Student: A phenylalanine on a loop sits in the middle of the site this nanobody is meant to grip. The target is a CSD domain-containing protein.

Its sequence is: MVKGTVKWFNATKGYGFLSTEDGQDVFVHFSALEDNGEFRTLDEGQAVEFEIVEGEKGPQASNVVKL

The starting nanobody is: QVQLVESGGGLVQAGGSLRLSCAASGRIPNIVRMGWFRQAPGKEREIVGAILVPINFPYYADSVRGRVTISRDYAQNTVYLQMNSLKPEDTAVYYCAALVILDDSDGKQKPKREYWGQGTQVTVSS

Numbering each chain sequentially, with no antibody scheme, what surrounds that phenylalanine?

Tutor: That is target F39, and binder R33, F37, A50, A97 and L99 gather around it. Nearby, the binder's CDR2 covers target F30, on a helix. Every structure and binding change we discuss is a computational prediction, not an observation.

Student: The first candidate is G35R, in the binder's CDR1, where the glycine just grazes target F39. Is it worth making?

Tutor: Probably not; binding is predicted to fall sharply, so the starting design remains the current lead. No reliable binding arrangement emerges. There may be no room for a long, charged side chain beside the target's ring.

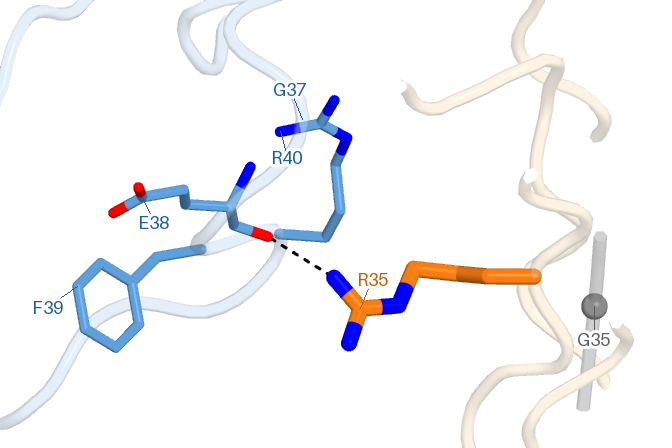
G35R near target G37, E38, F39 and R40, with the old residue gray, the new one orange and the target's residues blue. Here and below, any dashes link polar atoms that lie close in one sampled model; the text follows the consensus of the predictions, so the two can differ.

Student: Binder Y59 in CDR2 rests on target F30, and L99 in CDR3 on target F39. How do Y59K and L99V together change affinity?

Tutor: They are predicted to lower it greatly, and both are dropped. The binder cannot be placed with confidence. Cover over both target phenylalanines may suffer, but the two effects cannot be separated.

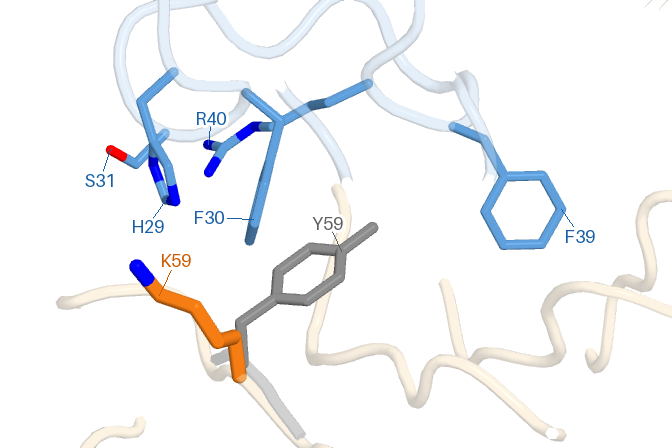
Y59K, overlaid on the earlier pose, near target F30, F39 and R40.

Student: Is G35R with Y59E good or bad news? They replace the same glycine by target F39 and tyrosine on target F30.

Tutor: Very bad news for predicted binding, so the current lead stands. Again there is no dependable pose. G35R does that alone, so this says little about the glutamate.

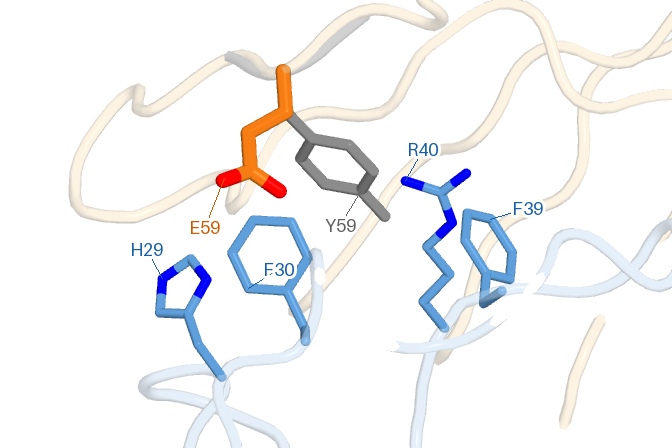
Y59E, overlaid on the earlier pose, near target H29, F30, F39 and R40.

Student: Binder R33 in CDR1 lies against target F39 and hydrogen-bonds to the backbone of target A11. Is R33Q enhancing, neutral or detrimental?

Tutor: Strongly enhancing, by prediction, and this becomes the current lead. Glutamine stays against target F39 but bonds to the backbone of target R40. The framework contacts shift too: binder I47 meets target G37 and E38, pairing backbones with the glycine, while binder F37 and R45 let go of it. Binder E46 also leaves the like-charged target D35. The shorter, neutral side chain plausibly lets this target loop settle better.

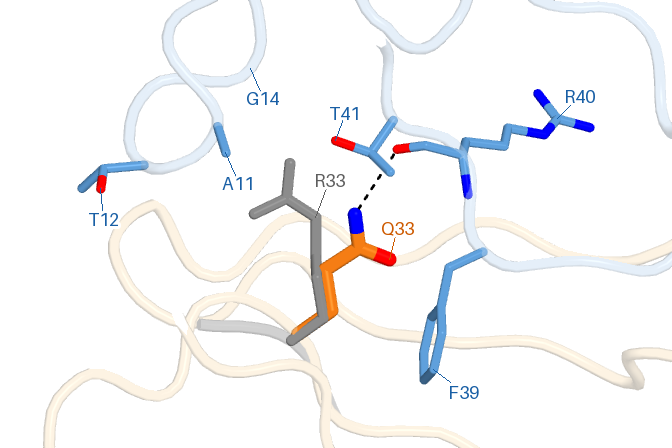
R33Q among target A11, F39, R40 and T41.

Student: In CDR3, binder A98 skims target F39 and binder I101 leans on target A11. Are A98D and I101V worthwhile?

Tutor: Not for binding; little change is expected, and neither is kept. The aspartate still only skims target F39, and the valine hardly reaches target A11. Binder V32 now meets target A11 and T12, which may compensate.

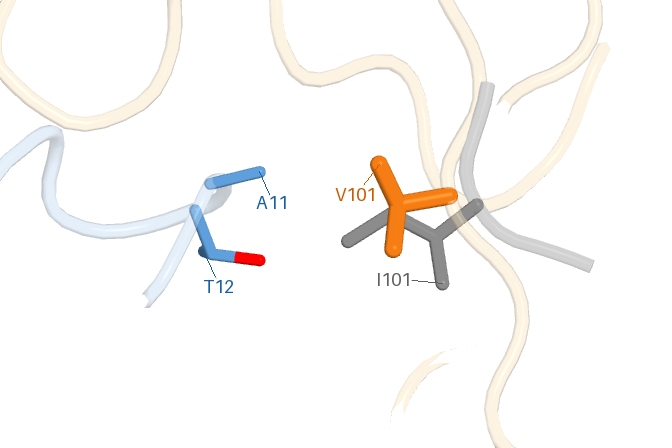
I101V beside target A11 and T12.

Student: Binder P54 in CDR2 sits against target T12, and Q109 in CDR3 brushes target E44. What do P54T and Q109Y do to affinity?

Tutor: They leave predicted affinity about the same, so the current lead holds. Threonine keeps the contact and adds a hydrogen bond to target T12's backbone, while tyrosine finds no stable partner. Binder V32 gains target A11, and binder F57 gains target S31. The contacts don't explain why these additions bring no benefit.

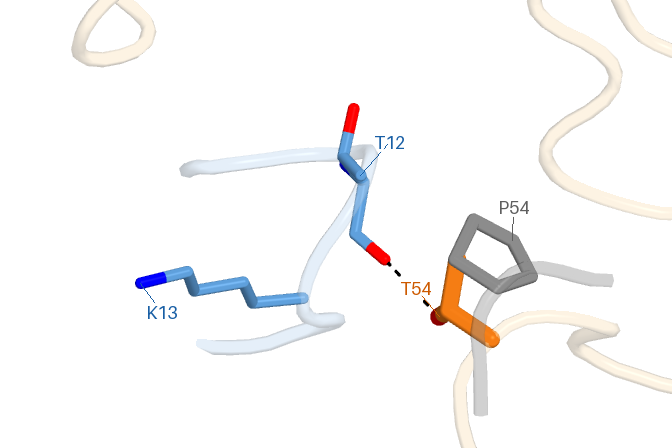
P54T beside target T12 and K13.

Student: Binder F57 in CDR2 contacts target F30, and binder L99 now spans target F39 and T41. Is F57L with L99N good or bad news?

Tutor: Bad news: predicted binding weakens, and the pair is set aside. Leucine still reaches target F30, but asparagine retains only target F39. Binder K112 also loses its packing against target T41, though binder V32 gains target A11. A polar amide may be a poor replacement for leucine here, but neither substitution is isolated.

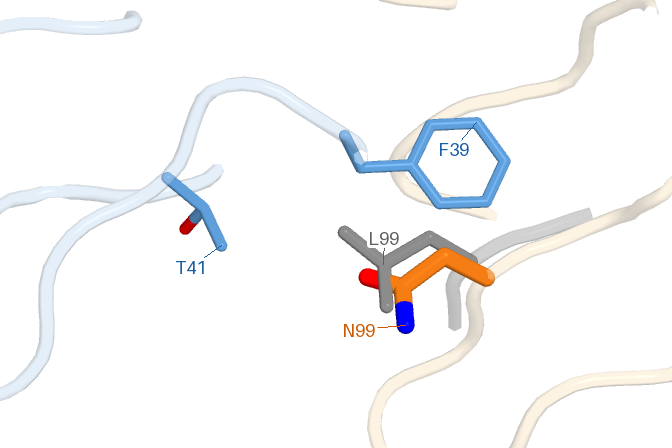
L99N beside target F39 and T41.

Student: How would you classify Q109R alone, replacing the glutamine that brushes target E44?

Tutor: Neutral, as modelled, and the current lead is unchanged. Arginine makes the same glancing contact. Its charge could suit a glutamate, but no salt bridge appears.

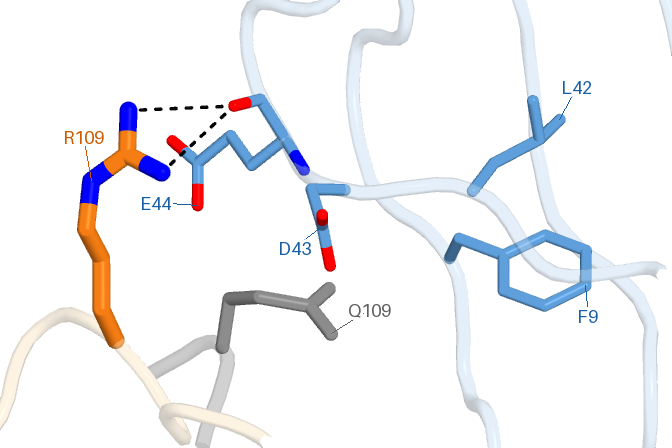
Q109R near target L42, D43 and E44.

Student: In CDR1, binder P29 has no lasting target contact, and binder V32 only grazes target A11 and T12. Are P29S and V32I worth it?

Tutor: Probably, yes. A gain in binding is predicted, and both join the current lead. Serine has no steady partner either, whereas isoleucine settles against target A11. Its extra carbon may fill a gap, though serine could also help by altering the loop.

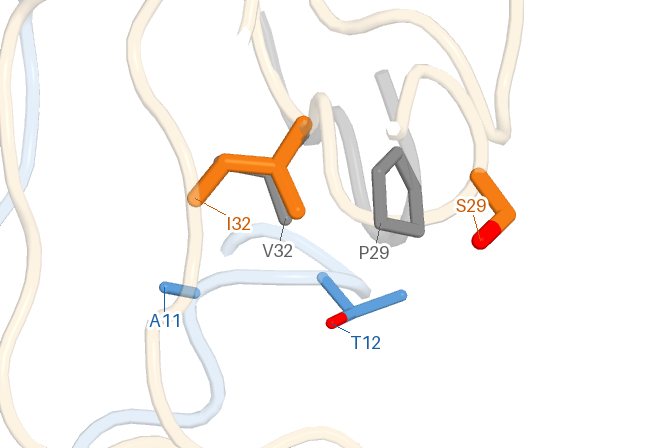
V32I and P29S, with target A11 and T12.

Student: Binder L52 and F57 both press on target F30 from CDR2. How does affinity respond to L52F with F57I?

Tutor: It is expected to rise, and this candidate becomes the current lead. Both positions keep target F30, the new phenylalanine adds target G14, and binder I55 gains target K13. A broad ring may suit the surface left open by glycine, although the gain belongs to the pair.

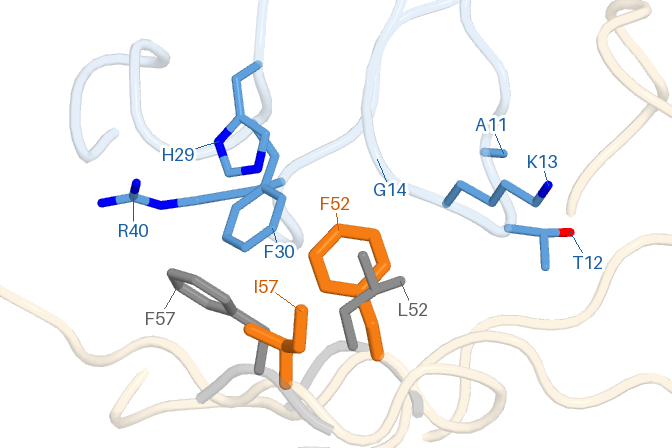
L52F and F57I near target K13, G14 and F30.

Student: Binder P54 still rests on target T12, while binder Q109 now lies against target D43 and E44, hydrogen-bonding to the latter's backbone. Is P54A with Q109R good or bad news?

Tutor: Good news: predicted binding improves, and both are carried forward. Yet alanine scarcely reaches target T12, and arginine holds no steady contact. The one gain is binder F52 meeting target K13. Removing proline might let CDR2 adjust, and Q109R was neutral in an earlier design, but the contacts don't really explain this result.

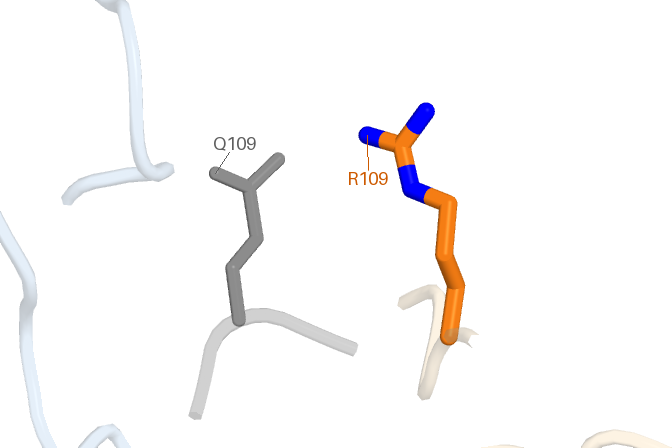
Q109R, with the old binder overlaid on the new pose and no target residue near enough to draw.

Student: Binder Q33 touches target F39 and bonds to target R40's backbone; binder L99 covers target F39 and T41. Is Q33W with L99Y enhancing, neutral or detrimental?

Tutor: Severely detrimental in the prediction, so the current lead stays. No trustworthy pose is found. Two bulky aromatics probably crowd the space that target F39 needs.

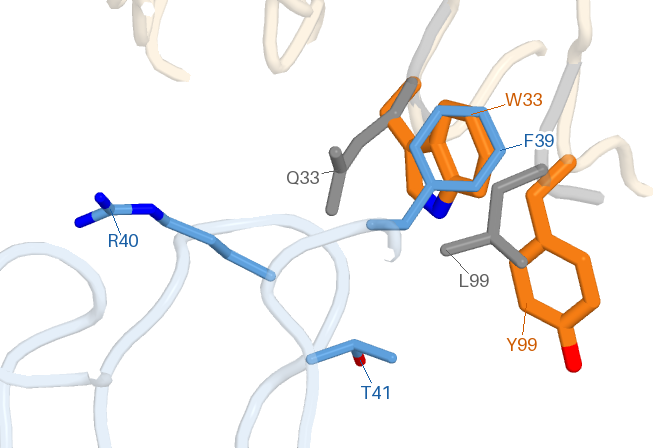
L99Y and Q33W, overlaid on the earlier pose, near target F39, R40 and T41.

Student: Is Q33D with F52T worth trying? It changes that same glutamine, plus the ring lying across target K13, G14 and F30.

Tutor: Probably not; a large fall in binding is predicted, and neither is adopted. Aspartate still touches target F39 but loses the backbone bond, and threonine keeps only target F30. Binder I55 also loses target K13. New contacts from binder Y59, Y60 and D62 apparently cannot offset the reduced packing and a charge beside an aromatic ring.

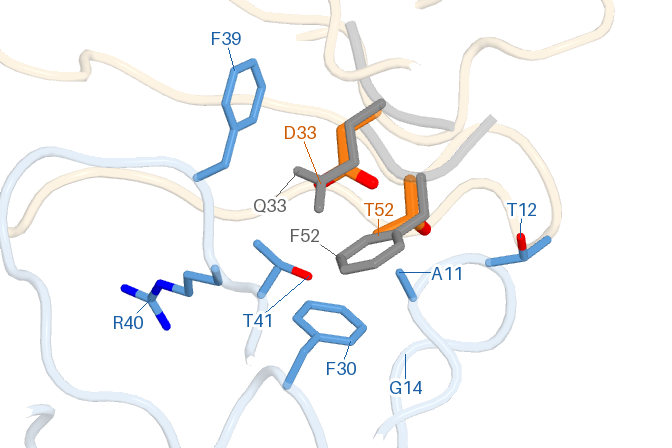
F52T and Q33D among target G14, F30, F39 and R40.

Student: Binder I55 in CDR2 lies along target K13, and binder L99 on target F39 and T41. How do I55R and L99I change affinity?

Tutor: They lower it, by prediction, leaving the current lead in place. Arginine makes no lasting contact, perhaps repelled by the target's lysine. Isoleucine keeps target F39 but not T41. Binder K112 loses its bond to target L42's backbone, and binder E114 leaves target F39. Either substitution could be responsible.

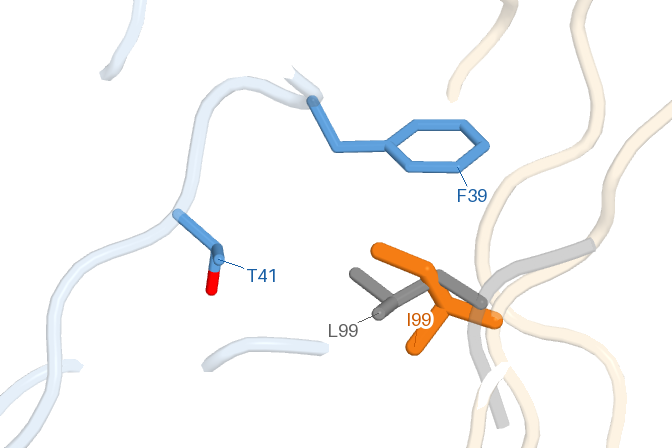
L99I beside target F39 and T41.

Student: Binder Y59 contacts target F30 and R40 and bonds to the latter's backbone, while binder I101 now just brushes target T12. Is Y59M with I101Y good or bad news?

Tutor: Bad news, with a large predicted loss, so both are discarded. Methionine touches target F30, S31 and R40 but makes no hydrogen bond, and the new tyrosine only skims target A11 and T12. Binder I32 loses target T12, and binder F52 loses target K13. The missing hydroxyl at 59 is a plausible cause, though bulk at 101 may contribute.

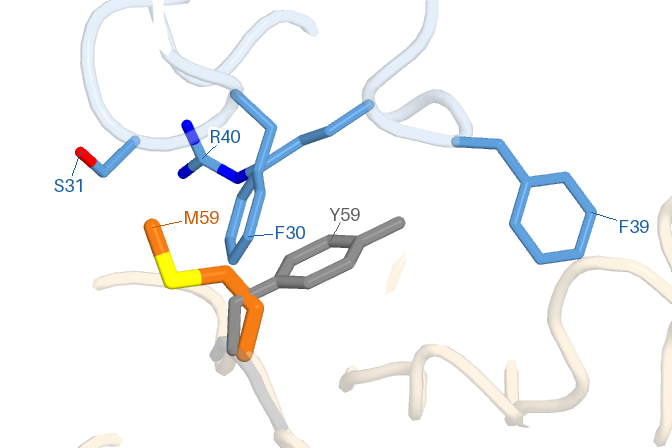
Y59M near target F30, S31, F39 and R40.

Student: How would you classify Q33I alone, replacing the glutamine that meets target F39 and the backbone of target R40?

Tutor: Detrimental to predicted affinity, so glutamine stays. Isoleucine keeps target F39, but its side chain cannot hydrogen-bond. Binder F52, L99 and K112 also lose their links to target K13, T41 and L42, respectively. This single substitution suggests that packing alone does not replace the amide.

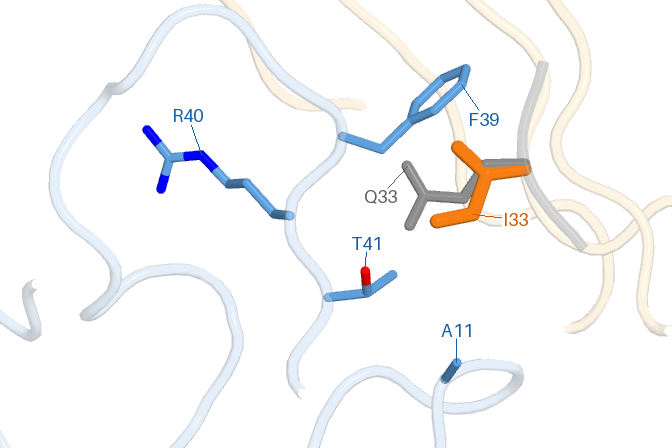
Q33I among target A11, F39, R40 and T41.

Student: Binder I57 rests against target F30. Is I57Q worth making?

Tutor: Not for binding; no real change is expected, and isoleucine is retained. Glutamine also lies against target F30, so this position seems to tolerate varied chemistry.

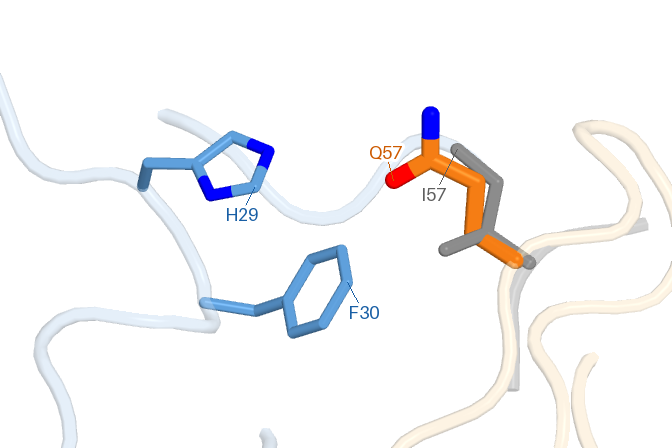
I57Q beside target H29 and F30.

Student: Which design comes out best overall?

Tutor: The one carrying P29S, V32I, R33Q, L52F, P54A, F57I and Q109R. It is predicted to bind far better than the start, with a confidently modelled interface.

Its sequence is: QVQLVESGGGLVQAGGSLRLSCAASGRISNIIQMGWFRQAPGKEREIVGAIFVAINIPYYADSVRGRVTISRDYAQNTVYLQMNSLKPEDTAVYYCAALVILDDSDGKRKPKREYWGQGTQVTVSS

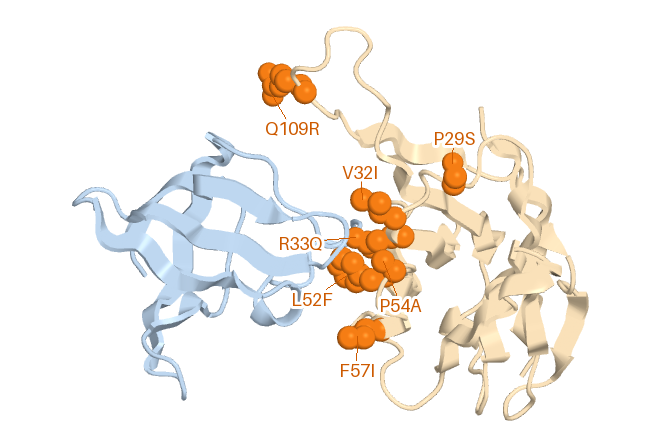
The whole final complex, with the target pale blue, the binder pale orange and the side chains that differ from the start as orange spheres.

Student: So what does this target want from a binder?

Tutor: The predictions favor a close fit around target F39, built from binder Q33, F37, A50, A97, L99 and E114. At 33 they prefer a neutral amide that can bond to target R40's backbone. Glycine at 35 and leucine at 99 look safest, although 99 is never changed alone.

Over target F30 and the stretch from A11 to G14, they favor binder F52 and Y59, the latter also bonding to target R40's backbone, with aliphatic support at 32 and 55. Much of that evidence comes from paired substitutions. Binder I47 pairs backbones with target G37, and binder K112 forms a salt bridge with target D43, though neither is varied. Binder positions 54, 57 and 109 appear more forgiving.

The predictions discourage crowding target F39, placing charge at binder 33 or 35, and giving up the side-chain hydrogen bonds to target R40's backbone.